Design review: a minibinder against a Strongylidae neurobeachin beta-propeller domain

The binder covers a largely hydrophobic patch of strands, bordered by polar and charged residues, on a neurobeachin beta-propeller domain-containing protein from Strongylidae.

Target sequence: MGDSLDHRLTVRWNNFVTTTDSRCLITCGYPDYSFRVIDTDSARVRQVIYGHGDVVTCIARSETSLFADCYVVTGSNDCTVALWHWNGQQGFVAGEYNVPGETPSPRAILTGHEAAISALAVSAEHGLVLSGCEGMFILFARGPFGTCTPHATVILRCL

Starting binder, 69 residues: SNLRREIEEMVDENGDTYVFDLTLDENGRIVSFEVEIKDKDSDDSLTVKVELRREGRKILIDSFEVESN

Predicted starting complex, target first:
């Protein structure tokens, strides 16, 4: 009853993704600028992840289910896109050592947008992130998924 | 509803070629696009197909498909 204090949050259907195994929801839109991992069976919060400088507005994840290739991508009102590693075997957003209990850290922060992120799509297999804001799309090619891998940014401005 | 097609070609700093095939509405706004990405050093390419949806001023991605060639 009183634990529903987050009714003030505007949580829309584009503010979450499910994991391939349906064990987790990854949610955003929180006023503390976090995104969160929720256990679907217990409805308990597994993680609260900080890193963005404003509200996280959208989430996408890779379509592949291979544990080594699992990624979560977040977009924010801070005009950035962040890439996070998802440990699909144990169900958490990873930090540097990919172990439970570690403070999560982004693998990459993608810049170039001039407004809040409203759209994301990702293909980890092909190293692509497509992100959109009002008036602009950015395609990040050759992806930040590997260490020290250069990436290219191609900006498509909407009229 | 009249839709128009425009082709835009770009080369990035790594030498890779991007050929955008844009579908525009009668107001000149992008409804969908296809981009072929050709690696400078390979005969392989990727084709990305994107459909968009608008909610007020927000632009959303309705579909995103990637194919290797």

Every structure here is computed, and every verdict on binding comes from a prediction rather than a measurement. Each round applies swaps to the template, the best binder so far. Residues numbered above 100 are the target's, and lower ones are the binder's unless marked otherwise.

In round 1, L46K/F64R/V66W is predicted to be highly unfavorable for binding, and no reliable complex emerges. In the template, Leu46 rests on His126, Phe64 covers Ala121, Val122 and Leu130, and Val66 meets His126 and Leu128. Charge and extra bulk probably suit this mostly nonpolar stretch badly.

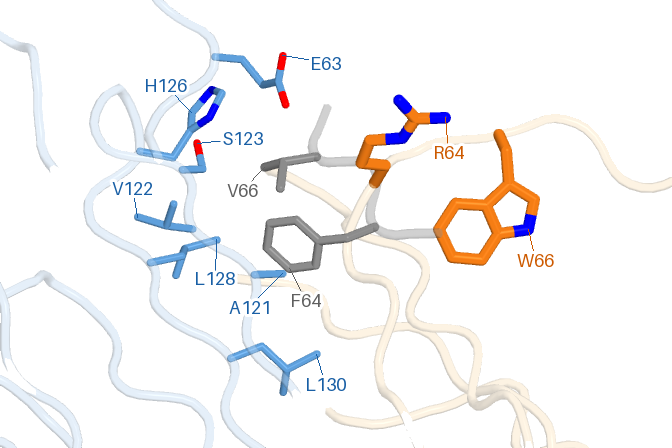
F64R/V66W laid onto the earlier pose near Ala121, His126 and Leu130, with old side chains gray, new ones orange and target residues blue. The close-ups each come from a single predicted structure, whose polar contacts are dashed; the text follows the consensus of the predictions, so the two can differ.

Scoring D16Y/Y18Q/V48E in round 2 suggests much poorer binding, and the model cannot place the binder with confidence. The swaps remove Asp16's salt bridge to Arg142 and the Tyr18 ring that covers Leu139, Ala141 and Val154, while adding charge near Leu128. Any of these could be responsible.

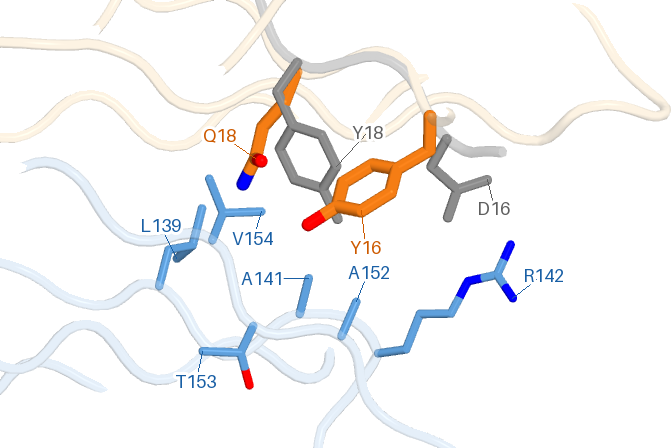
Y18Q/D16Y laid onto the earlier pose near Leu139, Arg142 and Val154.

According to the prediction, round 3's D39E/I61E/S68D makes the binder far worse at holding the target, with no dependable pose. Asp39 had paired with Arg142, and Ser68 had hydrogen-bonded to His126. The likeliest culprit is Glu61, a charge where isoleucine lay against Ala119, Leu120 and Leu130.

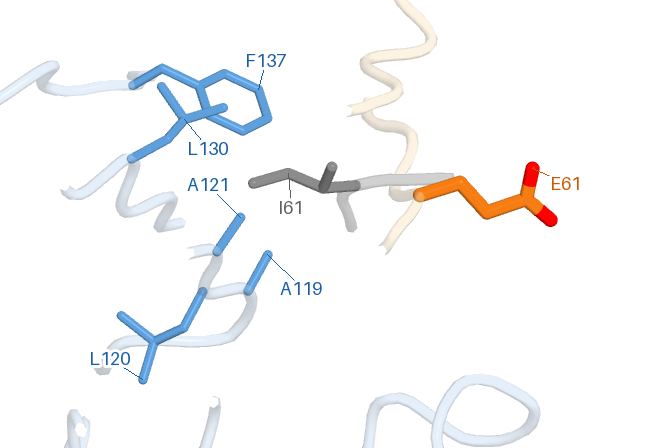
I61E beside Ala119, Leu120 and Leu130.

Against the template, round 4's D16E variant loses heavily on predicted affinity. Glutamate keeps the charge on the second strand but misses the Arg142 salt bridge, and Tyr18 loses Leu139. The pairing seems to need aspartate's shorter reach.

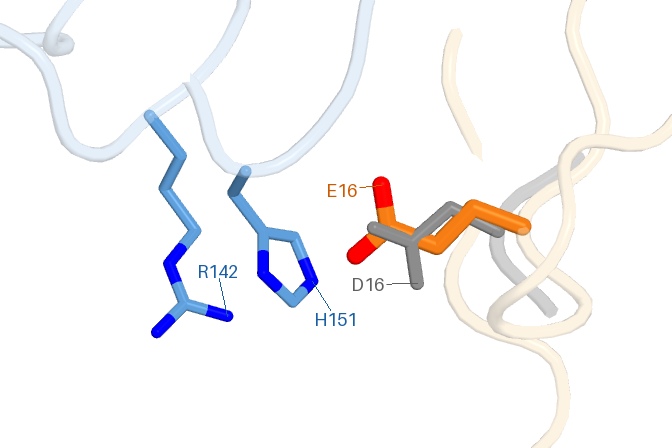
D16E near Arg142 and His151.

In round 5, I7T/L22K/I59L is predicted to be favorable for binding and becomes the template. Position 7 stays off the interface, and Lys22 leans on Leu156 as leucine did, presumably through its hydrocarbon stem. Leu59 keeps both the backbone hydrogen bond to Ser118 and the contact with Phe137. These unchanged contacts do not explain the gain.

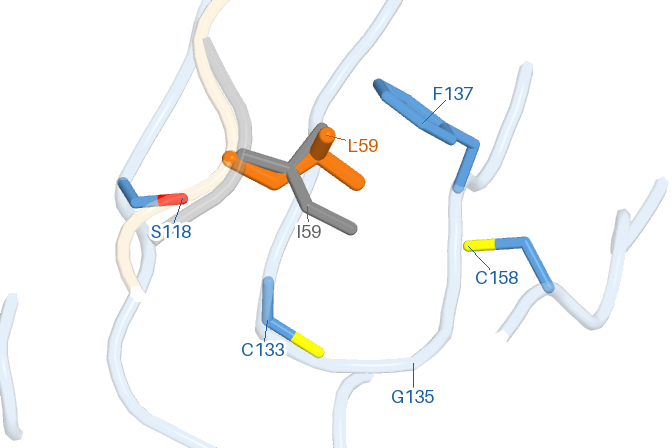
I59L among Ser118, Phe137 and Cys158.

Scoring E13L/L46M/F64A in round 6 suggests much poorer binding. Position 13 was marginal already, and Met46 keeps His126 while adding Leu128. Ala64, however, only grazes Ala121 where the ring also covered Val122 and Leu130, so that vacated space is the probable cause.

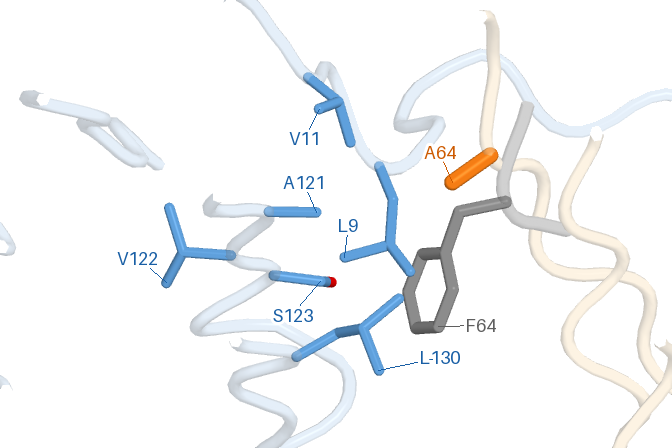
F64A facing Ala121, Val122 and Leu130.

By the prediction, I61L in round 7 leaves the binder worse at holding the target. Isoleucine on the fifth strand reached Ala119, Leu120, Leu130 and Phe137, whereas leucine settles only on Ala121, and Ser68's hydrogen bond disappears. The two side chains are the same size, so branching appears to matter.

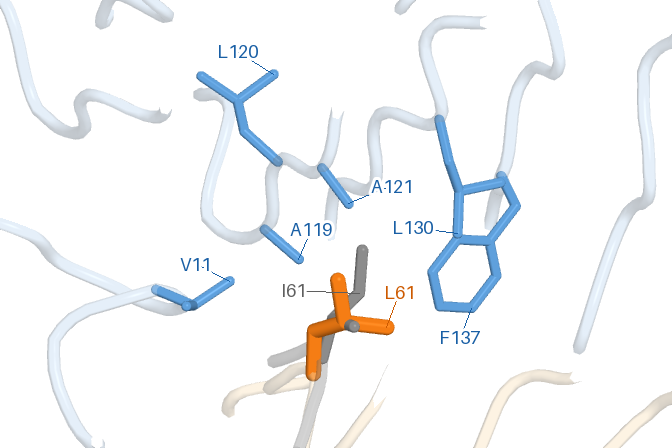
I61L near Ala119, Ala121, Leu130 and Phe137.

Round 8's F33M variant falls far behind the template on computed affinity. Methionine on the third strand keeps Leu156 but gives up Leu130, and the Asp16 salt bridge and Ile30's contact with Leu156 also go. A flexible chain apparently cannot span these leucines as a flat ring does.

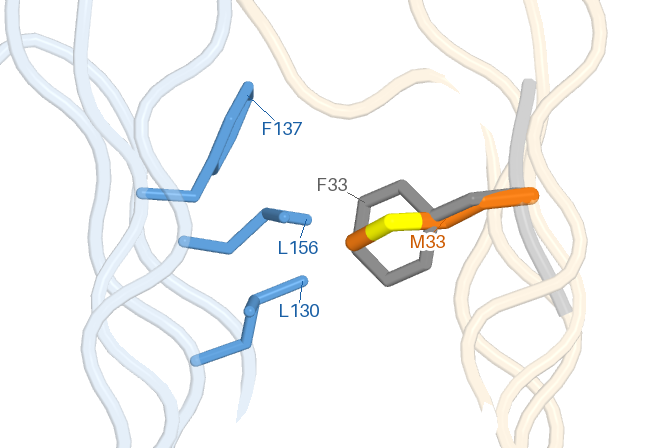
F33M with Leu130, Phe137 and Leu156.

In round 9, N14D/L52Y/I61K is expected to be strongly unfavorable for binding and yields no credible complex. Asn14 was peripheral, but Tyr52 adds bulk where leucine met Phe137, and Lys61 puts charge into a hydrophobic site. Position 61 has now fared badly with either charge, though always alongside other swaps.

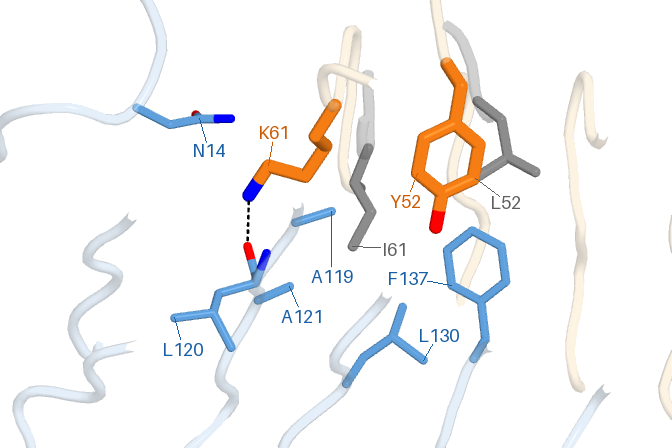
I61K/L52Y near Leu120, Leu130 and Phe137.

Scoring E34D in round 10 suggests better binding, and it joins the template. Neither acid at this third-strand position keeps contact with the target. Elsewhere, Met10 gains Ile155 and Leu156, and Ile30 trades its Leu156 contact for a backbone hydrogen bond with Leu159. The benefit is presumably indirect.

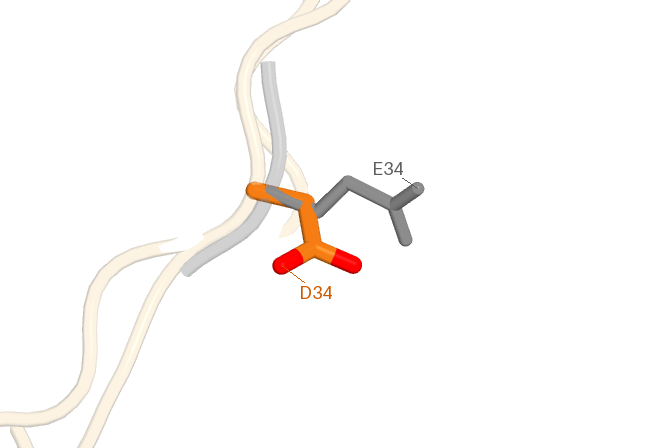
E34D, with no target residue close enough to draw.

According to the prediction, round 11's L46F makes the binder much worse at holding the target. This loop residue moves from His126 to Leu128, and Ile30's bond to Leu159 is lost. The ring may be too bulky to sit against the histidine.

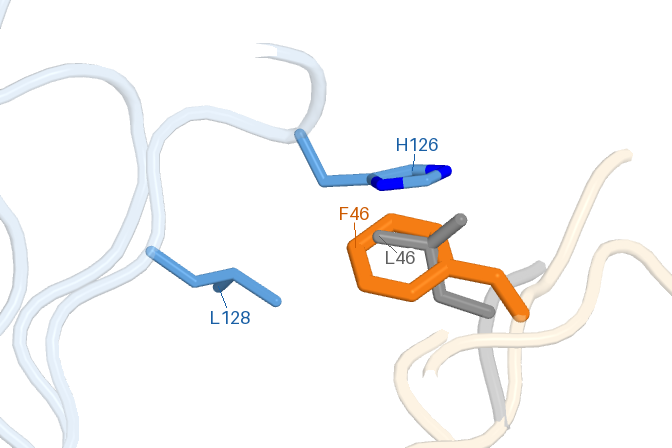
L46F beside His126 and Leu128.

Against the template, round 12's F20L/D39K/V50T variant roughly ties on predicted affinity and is not kept. Leu20 holds Leu156 but drops Val154, Lys39 forfeits the Arg142 salt bridge, and Thr50 meets Leu130 as valine did. New contacts, Tyr18 with Thr153 and Val35 with Leu139, may offset these losses and others at Met10 and Asp12. Even so, Asp39 looks dispensable.

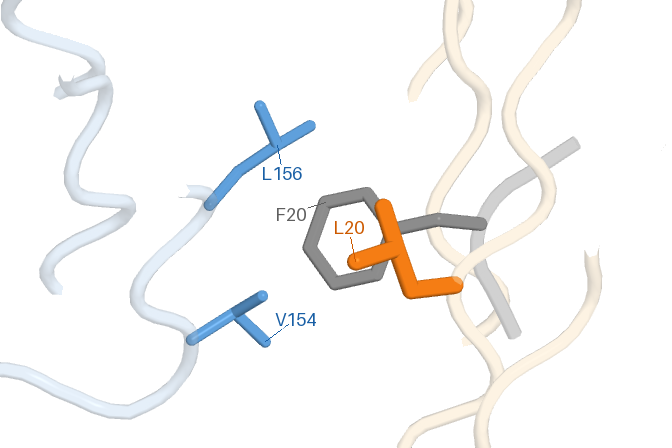
F20L next to Val154 and Leu156.

In round 13, R29N/D39N/L60E is modelled as very unfavorable for binding. Asn39 gives up the salt bridge, but so did Lys39 with no net cost. Positions 29 and 60 only brush the target, before and after. The loss of the hydrogen bonds from Ile30 and Arg54 to Leu159 may matter more, though it cannot be traced to one swap.

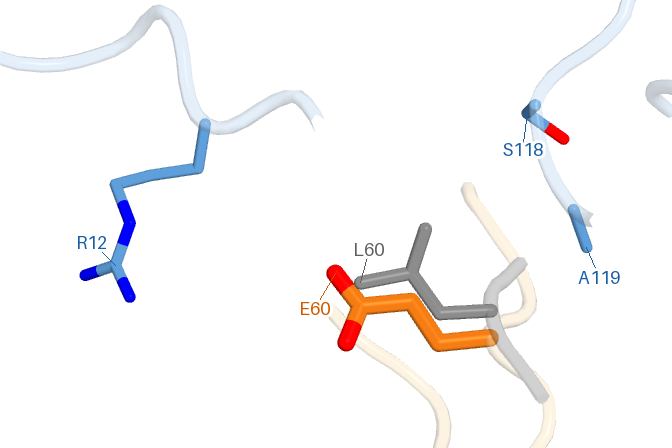
L60E near the target's Arg12, Ser118 and Ala119.

Scoring D16T/L59I/L60V in round 14 suggests far poorer binding. Thr16 cannot form the Arg142 salt bridge, echoing round 4, and Val60 leaves the target. Ile59 keeps Phe137 but loses the backbone bond to Ser118. Isoleucine made that bond in the starting design, so its surroundings probably share the blame.

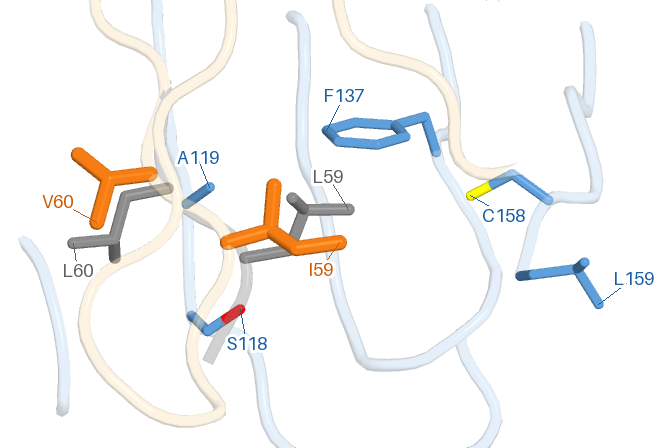
L59I/L60V near Ser118, Ala119 and Phe137.

The prediction has round 15's R29Y/V35L/F64D making the binder far worse at holding the target, with no trustworthy pose. Arg29 and Val35 had only glancing contacts, whereas Phe64 covered Ala121 through Ser123 as well as Leu130. Replacing that ring with a small acid is the most plausible cause.

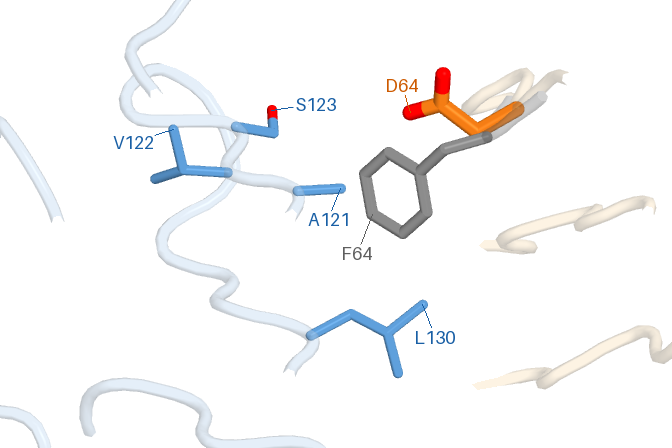
F64D facing Ala121, Val122, Ser123 and Leu130.

Round 16's D12L/F33Y/L46I variant loses to the template by a wide margin on computed affinity. Leu12 loosens on Ala152, while Ile46 keeps His126. Tyr33 retains Leu156 and hydrogen-bonds to the Arg157 backbone but abandons Leu130 and Phe137, and the Asp16 salt bridge breaks. The hydroxyl may draw the ring out of its hydrophobic seat.

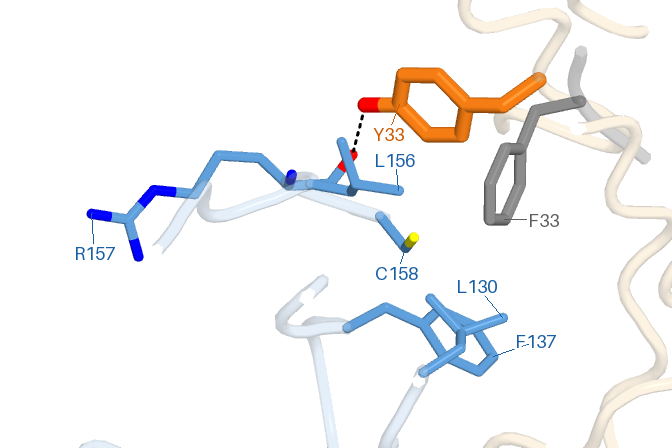
F33Y among Leu130, Phe137, Leu156 and Arg157.

In round 17, S68G is predicted to be unfavorable for binding. Glycine has no hydroxyl to hydrogen-bond with His126, and Ile61 loses a contact with Ala121. The serine likely helps pin the binder's tail.

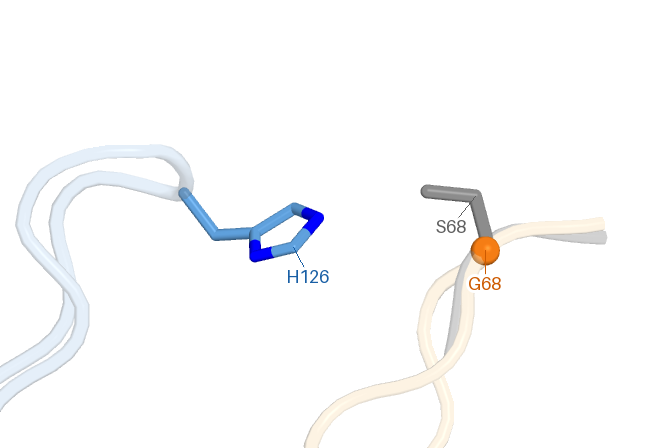
S68G near His126.

Scoring L46P/L52I/R53A in round 18 suggests better binding, and all three swaps are kept. Pro46 stays on His126, Ile52 stays on Phe137, and position 53 remains off the interface. Elsewhere Ile30, Arg57 and Lys58 gain contacts with Leu156, Glu134 and Ser118 respectively, while round 10's new contacts vanish. Proline may stiffen its loop, but no swap here is tested alone.

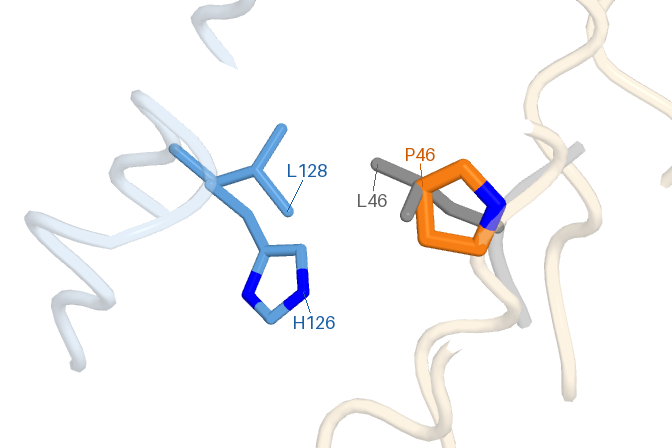
L46P beside His126 and Leu128.

The best design overall carries I7T/L22K/E34D/L46P/L52I/R53A/I59L. It is predicted to bind far better than the start, with a confidently modelled interface.

Final binder: SNLRRETEEMVDENGDTYVFDKTLDENGRIVSFDVEIKDKDSDDSPTVKVEIAREGRKLLIDSFEVESN

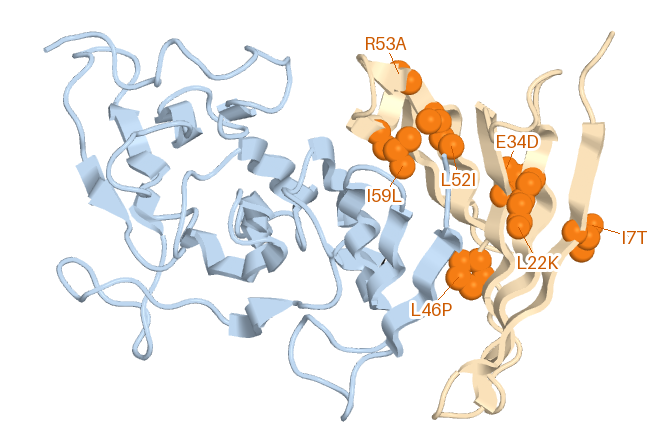
The final complex, with the target pale blue, the binder pale orange and side chains changed from the start as orange spheres.

The predictions favor a hydrophobic center with closely matched shapes: phenylalanine at 33 spanning Leu130, Phe137 and Leu156, isoleucine at 61 against Ala119, Leu120 and Leu130, and phenylalanine at 64 over Ala121 and Val122. Positions 33 and 61 have single-swap evidence, while 64 is changed only in combination. Aliphatic residues at 52 and 59 cover Phe137, and Tyr18 covers Leu139 and Val154.

At the rim, the models prefer aspartate at 16 for Arg142, serine at 68 for His126, and proline or leucine over phenylalanine at 46. Aspartate at 34 helps without touching the target, and positions 20, 39 and 50 look more forgiving. The changes to avoid, by these predictions, are charge at 61 or 64, loss of the ring at 33 or 64, and even the conservative-looking D16E and I61L.